# A nanobody against a Deinococcus helix-turn-helix regulator

A leucine sits in the middle of this site, on a helix where alanines and histidines surround it and charged side chains lie farther out. The target is a helix-turn-helix transcriptional regulator from Deinococcus, possibly just one domain of it, and the binder is a nanobody. All structures and binding outcomes here come from a structure prediction model, and none has been measured in an assay.

Target sequence: MSVKRRSSALSIQEVQYLERLGAHIRALRQAHELGLDELADRAGLHRTHLWKIEKGQLNAGAISYVRLASQLGVAPGELFPAFPLPPDQAQREPS

Starting nanobody: QVKLEESGGGSVQTGGSLRLTCAASGRLSDFFWVGWFRQAPGKEREFVSGIFWSSGGRGYADSVKGRFTISRDNAKNTVDLQMNSLKPEDTAIYYCAAIAPSASGGGFDALLYWGQGTQVTVSS

Predicted complex (target, then binder):
Amino acid sequence: MSVKRRSSALSIQEVQYLERLGAHIRALRQAHELGLDELADRAGLHRTHLWKIEKGQLNAGAISYVRLASQLGVAPGELFPAFPLPPDQAQREPS
Amino acid sequence: QVKLEESGGGSVQTGGSLRLTCAASGRLSDFFWVGWFRQAPGKEREFVSGIFWSSGGRGYADSVKGRFTISRDNAKNTVDLQMNSLKPEDTAIYYCAAIAPSASGGGFDALLYWGQGTQVTVSS
């Protein structure tokens, strides 16, 4: 008999989702011409946490994303891509 | 390579309307987000409006809410910015920007593309 608590480890789809979300946040930050430290300060986040968020390496709390959305000019619910990610994002076109 | 082309700029009197269009060459179905930024002479570039390509979710800067409307046309691969009740402070070069995925570096990354800009001038 094997009894395990449900793991807190993320699935492949969830890891990919966080990477897409983070890349989107980073691209919006760059479009606003904001440095990492400046956005982190405005959003009330540590610089290291924002860096990890942008790399998809941190599953941050909902309030962190709300704060980022506010500073980046998007509504909080509109920061988040569809889940699961659409298949066309990961596909290479055949040559 | 994605290229963005803005159109619809011009001169208009206060209270007038203009419609900007951003068209892309290449695969717009790959975009996460398309939006507009503007830059007046001697000022920093500022966010105006944006739209998520797949969901249609929209955002607006406070200074344009209620006057500007962003929309997309999936069939034409375009994003439009309808600008109503224009004011002299809306005078700027308006840039289309797009955020698309990139597979560079072995992960889910994103690239930011810019159009060349279109002038909007609002006279009193």
């Amino acid at each position: 008999m094997s009894v395990k608590r449900r793991s807190s480890a993320l699935s492949i789809q969830e890891v990919q989702y966080l990477e897409r979300l983070g890349a989107h946040i980073r691209a919006l930050r760059q479009a606003h011409e904001l440095g990492l430290d400046e956005l982190a300060d405005r959003a009330g986040l540590h610089r290291t946490h924002l860096w990890k968020i942008e790399k998809g390496q941190l599953n941050a709390g909902a309030i962190s994303y709300v704060r980022l959305a506010s500073q980046l000019g998007v509504a909080p619910g509109e920061l988040f891509p569809a889940f699961p990610l659409p298949p066309d994002q990961a596909q290479r076109e055949p040559s | 390579q994605v290229k963005l082309e803005e159109s619809g700029g011009g001169s208009v009197q206060t209270g007038g309307s203009l419609r900007l269009t951003c068209a892309a060459s290449g695969r717009l179905s790959d975009f996460f987000w398309v939006g507009w930024f503007r830059q007046a002479p001697g000022k920093e570039r500022e966010f105006v409006s944006g739209i998520f390509w797949s969901s249609g979710g929209r955002g607006y800067a406070d200074s344009v809410k209620g006057r500007f409307t962003i929309s997309r046309d999936n069939a034409k691969n375009t994003v439009d910015l309808q600008m109503n009740s224009l004011k002299p402070e809306d005078t700027a070069i308006y840039y289309c920007a797009a955020i698309a995925p990139s597979a560079s570096g072995g992960g889910f990354d994103a690239l930011l593309y810019w159009g060349q800009g279109t002038q909007v001038t609002v006279s009193s």

Residues are numbered sequentially along each chain, not by an antibody scheme, and the central leucine is target Leu28. Each variant is made from and compared with the template, meaning the best design so far.

## The central helix and target Arg26

The first variant is Phe52→Pro + Ile99→Ser. In the starting nanobody, Phe52 of CDR2 rests against target Glu78 and Leu79, while Ile99 of CDR3 covers target Ala27 and Leu28. The pair comes out far behind in the prediction, with no reliable placement on the target. Both swaps remove nonpolar surface, and proline may also distort the backbone, but their effects cannot be separated.

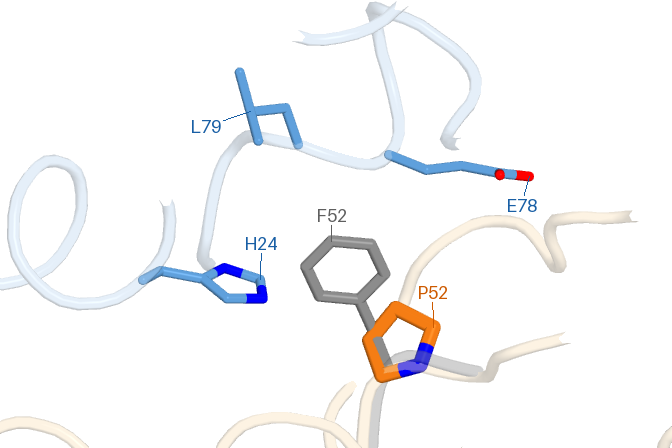
Phe52→Pro overlaid on the template's pose, with the old side chain gray, the new one orange, and target His24, Glu78 and Leu79 blue. Dashes in these pictures mark polar contacts in a single prediction; some don't hold up in repeat predictions, and the text doesn't count them.

Asp109→Glu lengthens a CDR3 side chain that forms a salt bridge with target Arg26. Predicted binding is about the same, and the template keeps aspartate. Glu109 makes no lasting contact with the target, which suggests that this particular bridge is dispensable.

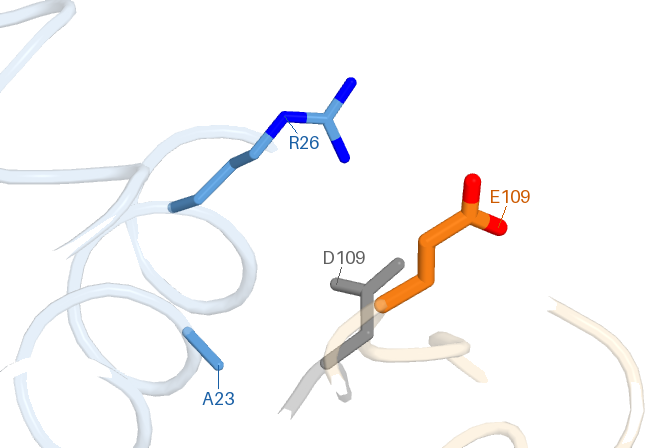
Asp109→Glu beside target Ala23 and Arg26.

Asp109→Asn replaces the same partner of target Arg26 with a neutral group of similar size. This variant is a poorer predicted binder, and its pose is uncertain. Since glutamate is tolerated, a negative charge near the arginine may matter more than a fixed pairing with it.

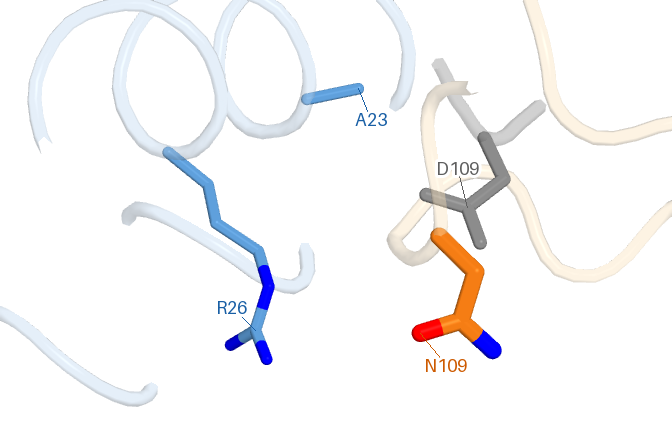
Asp109→Asn with target Ala23 and Arg26.

Asp109→Val + Leu112→Asn changes that acid together with a CDR3 leucine lying against target Gln30 and Ala31. The combination is expected to reduce affinity sharply, and no dependable complex emerges. Loss of the charge, loss of the leucine's nonpolar contact, or both could be responsible.

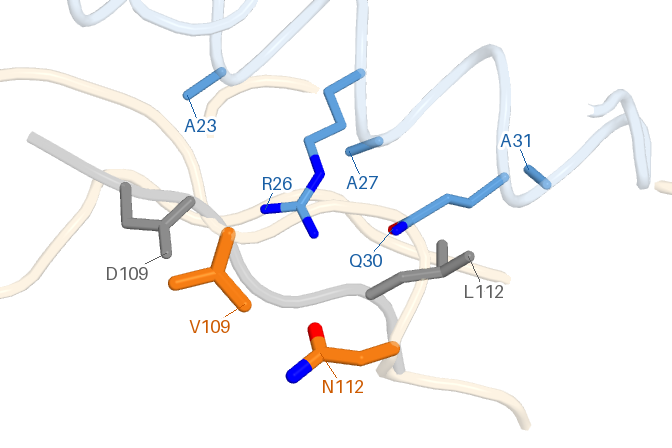
Asp109→Val + Leu112→Asn overlaid on the template's pose, near target Arg26, Gln30 and Ala31.

## CDR2 beside target Glu78

Gly57→Thr adds a side chain where CDR2 only grazes target Glu78. The variant is predicted to bind more weakly, and its position on the target is unresolved. So slight a contact explains little, though the loop may need glycine's small size or backbone freedom.

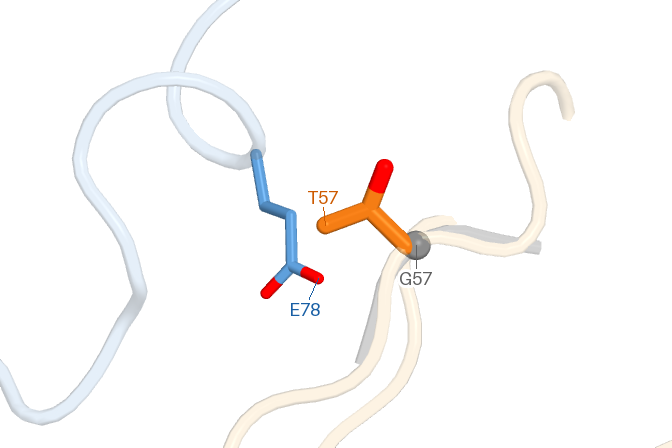
Gly57→Thr overlaid on the template's pose, next to target Glu78.

## The surface around target Ala27 and Leu28

Ile99→Phe puts an aromatic ring in place of the branched side chain over target Ala27 and Leu28. It proves far inferior by the score and yields no trustworthy pose. The ring may be too bulky for the space against the helix.

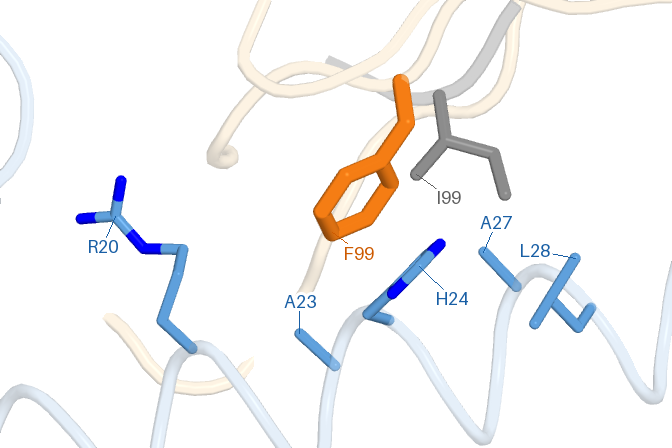
Ile99→Phe facing target His24, Ala27 and Leu28.

Ile99→Leu keeps the size and nonpolar character of the residue touching target Ala27 and Leu28, moving only its branch point. This swap also comes out far behind in the prediction, without a settled pose. Bulk cannot explain both results. Isoleucine's branch next to the backbone probably provides a particular fit or steadies the base of CDR3.

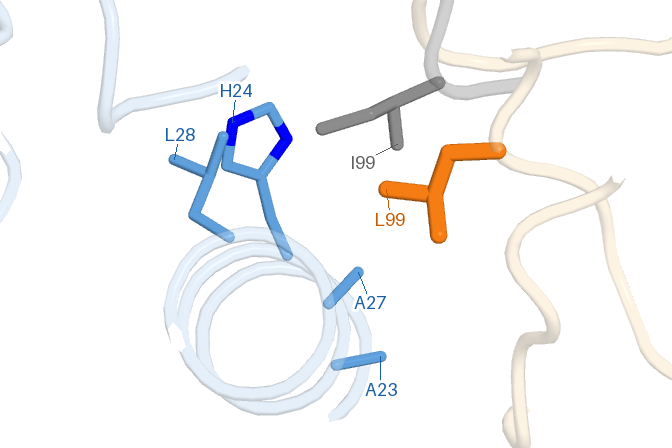
Ile99→Leu facing target Ala23, His24, Ala27 and Leu28.

In CDR1, Trp33→Phe shrinks a ring that leans on target Leu28. The prediction is essentially level, so the template stands. Phe33 has no consistent target contact, while binder Phe108 gains target Arg20 and binder Phe52 loses target Leu79. These changes may offset one another, or the tryptophan's contact may contribute little.

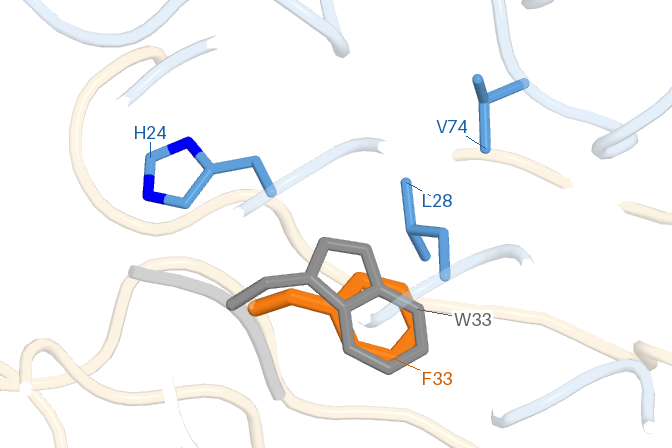
Trp33→Phe near target His24, Leu28 and Val74.

Arg27→His + Leu112→Trp alters a CDR1 residue with no regular target partner and enlarges the one against target Gln30 and Ala31. The result is a much poorer predicted binder that cannot be placed with confidence. Crowding of the helix by tryptophan is plausible, although the CDR1 swap may contribute.

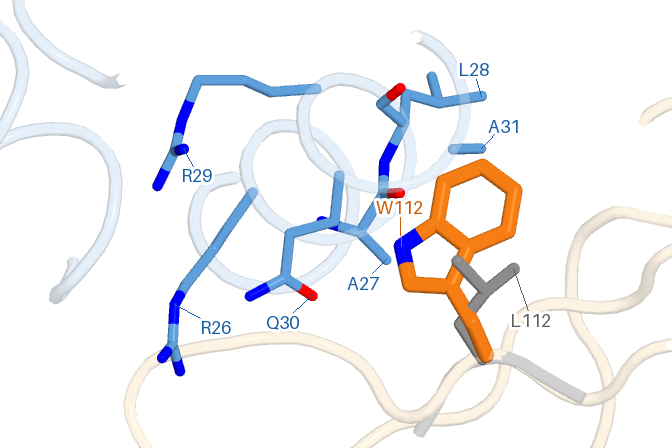
Leu112→Trp overlaid on the template's pose, by target Ala27, Gln30 and Ala31.

## CDR1 and CDR3 around target His24

Trp33→Tyr + Pro101→Thr changes the ring on target Leu28 and a CDR3 proline that just brushes target Gln89. The variant comes out ahead in the prediction, and both swaps enter the template. Tyr33 keeps the contact with target Leu28, and Thr101 meets target Arg20, though binder Phe52 loses target Leu79. Replacing proline may let CDR3 settle against the helix, but neither swap is tested alone.

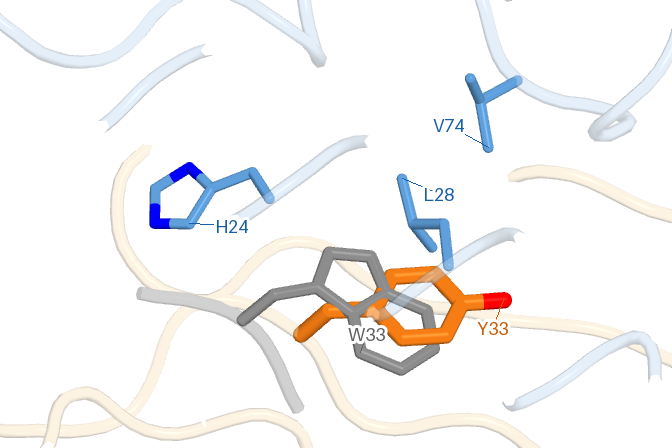
Trp33→Tyr near target His24, Leu28 and Val74.

Phe32→Trp + Ser55→Tyr enlarges two side chains. Phe32 in CDR1 touches target His24 and Leu28, and Ser55 in CDR2 hydrogen-bonds to target Glu78. Together the swaps are expected to reduce affinity, and the template is unchanged. Trp32 contacts only target His24, while Tyr55 gives up the hydrogen bond and lies against target Pro81. Either lost interaction could account for the decline.

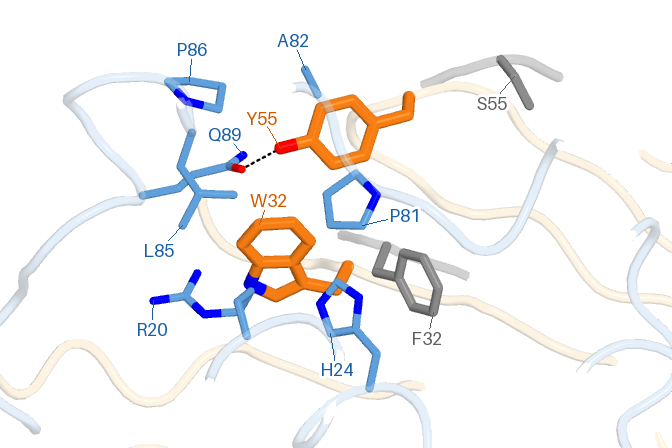
Phe32→Trp + Ser55→Tyr with target residues including Arg20, His24 and Pro81.

Phe32→Trp alone enlarges the ring over target His24 and Leu28 while leaving binder Ser55 in place. This variant is predicted to bind more tightly and becomes the template. The pose shifts, Trp32 holds both contacts, and binder Thr101 now reaches target His24 as well. The broader ring probably fills this surface better. The comparison also points to Tyr55 as the liability in the preceding pair, perhaps through the lost hydrogen bond.

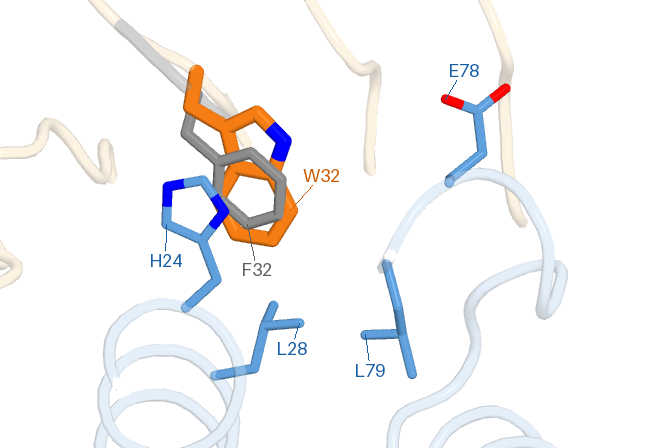
Phe32→Trp among target His24, Leu28, Glu78 and Leu79.

Leu28→Thr concerns the nanobody's own Leu28, a CDR1 residue without a stable target contact. The variant is superior by the score, so the swap is carried forward. Thr28 has no regular partner either, but binder Phe108 regains target Glu19 and binder Asp109 regains its salt bridge to target Arg26, starting contacts that have lapsed along the way. Local contacts do not explain the gain, which may come indirectly from loop shape.

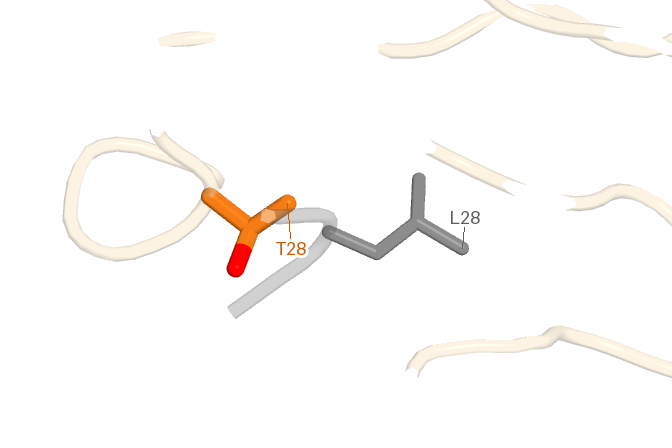
The binder's Leu28→Thr swap, with no target residue close enough to draw.

Trp32→Arg puts a flexible, charged side chain in place of a ring that, in this template, spans target His24, Leu28 and Leu79. Predicted binding is far weaker, and no credible pose is found. Arginine probably cannot cover this largely nonpolar patch as an aromatic ring does, and burying its charge would be costly.

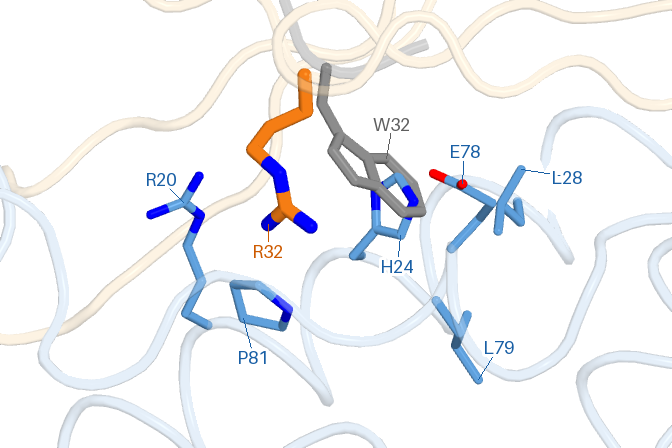
Trp32→Arg amid target Arg20, His24, Leu28 and Leu79.

Trp32→Phe + Thr101→Pro restores two starting residues. Trp32 contacts target His24, Leu28 and Leu79, and Thr101 contacts target Arg20 and His24. The variant falls far behind in the prediction. Phe32 retains only target His24, and Pro101 merely skims target Arg20, Gln89 and Arg92. A new backbone hydrogen bond between binder Ala110 and target Arg26 evidently does not compensate. Thinner coverage of the helix is the likely cause, though each swap's share is unknown.

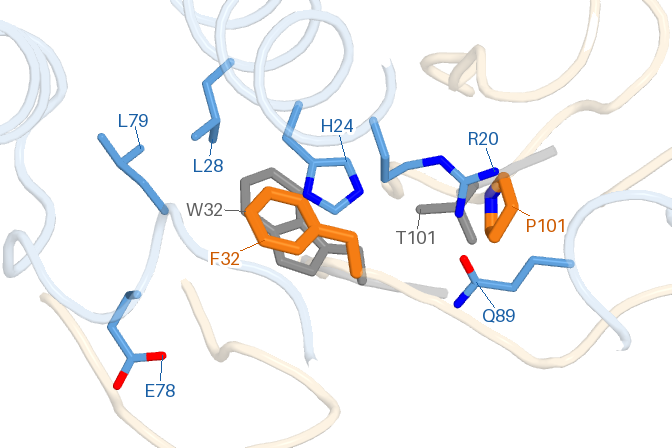
Trp32→Phe + Thr101→Pro with target Arg20, His24, Leu28, Leu79 and Gln89.

## The CDR3 tip near target Gln91

Phe108→Tyr adds a hydroxyl to a ring nestled among target Gln16, Glu19, Arg20, Leu85, Ala90 and Gln91. Expected affinity hardly moves, and the template keeps phenylalanine. Tyr108 hydrogen-bonds to target Gln16 and stays against Gln16, Glu19 and Leu85, but loses the other contacts. The new bond may roughly balance the reduced packing.

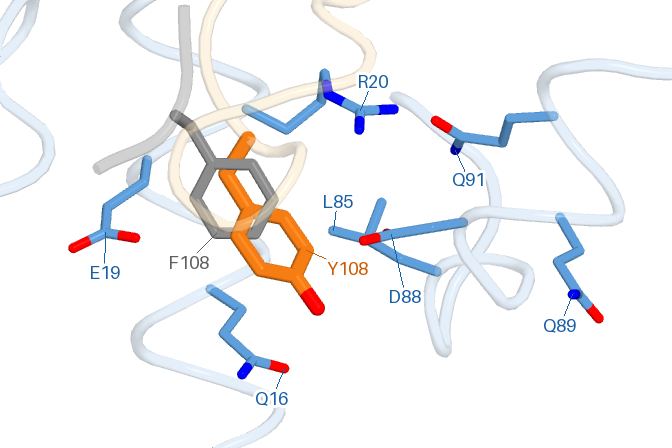
Phe108→Tyr among target Gln16, Glu19, Arg20, Leu85 and Gln91.

Tyr33→Gly + Gly107→Phe removes a ring from target Leu28 and adds one where CDR3 lightly meets target Gln91. This variant is far inferior by the score and has no well-defined pose. Glycine at binder position 33 could leave a gap or loosen CDR1, and phenylalanine at 107 could strain CDR3. The pair does not distinguish these possibilities.

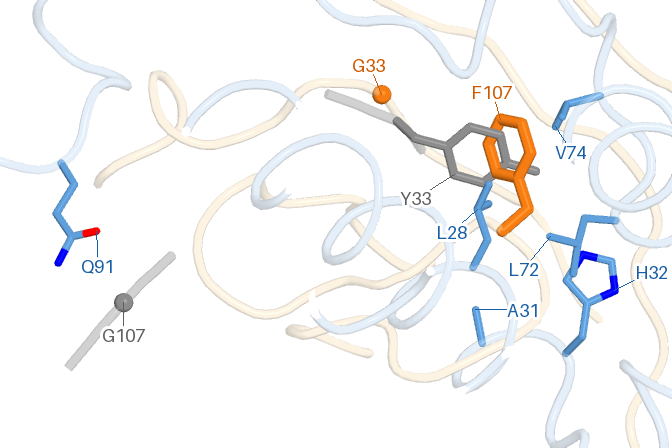
Tyr33→Gly + Gly107→Phe overlaid on the template's pose, with target Leu28, Val74 and Gln91.

Ala103→Thr enlarges a CDR3 residue in marginal contact with target Ala90 and Gln91. The prediction shows no clear change, and the swap is not kept. Thr103 makes no persistent contact, binder Thr101 loses target His24, and binder Asp109 loses its bridge to target Arg26. As with Glu109, the bridge itself appears dispensable while the charge remains.

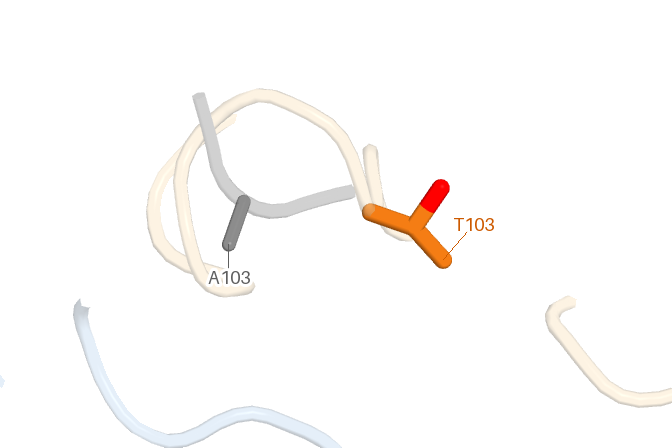
Ala103→Thr with the template overlaid on the variant's pose and no target residue near enough to draw.

## The whole interface

The best design carries Leu28→Thr + Phe32→Trp + Trp33→Tyr + Pro101→Thr. It comes out far ahead of the starting nanobody in the prediction, although confidence in its modelled interface is only moderate.

Final nanobody: QVKLEESGGGSVQTGGSLRLTCAASGRTSDFWYVGWFRQAPGKEREFVSGIFWSSGGRGYADSVKGRFTISRDNAKNTVDLQMNSLKPEDTAIYYCAAIATSASGGGFDALLYWGQGTQVTVSS

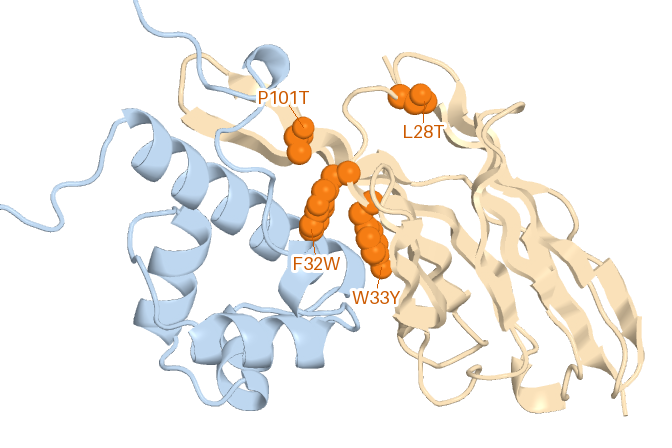
The final complex, with the target pale blue, the binder pale orange and the side chains that differ from the start as orange spheres.

The predictions favor close, shape-matched coverage of the target helix from Arg20 to Ala31. On the binder, that means tryptophan at 32 over target His24, Leu28 and Leu79, and specifically isoleucine at 99 over target Ala27 and Leu28. Binder position 33 accepts several aromatic rings, with tyrosine favored in combination with threonine at 101. Threonine at binder position 28 also helps, apparently indirectly.

Around this core, the favored binder has phenylalanine or tyrosine at 108, an acid at 109 near target Arg26, leucine at 112 against target Gln30 and Ala31, and serine at 55 bonded to target Glu78. It keeps Phe52 against target Val74 and Glu78. The nanobody's framework residues Phe37, Arg45, Phe47 and Trp114 cover target Ala31 to Glu33, but no variant tests them.

The predictions argue against arginine at binder position 32, leucine or phenylalanine at 99, tyrosine at 55, threonine at 57 and a neutral residue at 109. Proline at 52, serine at 99, glycine at 33, phenylalanine at 107, histidine at 27 and asparagine or tryptophan at 112 also call for caution, though each appears only as half of a pair.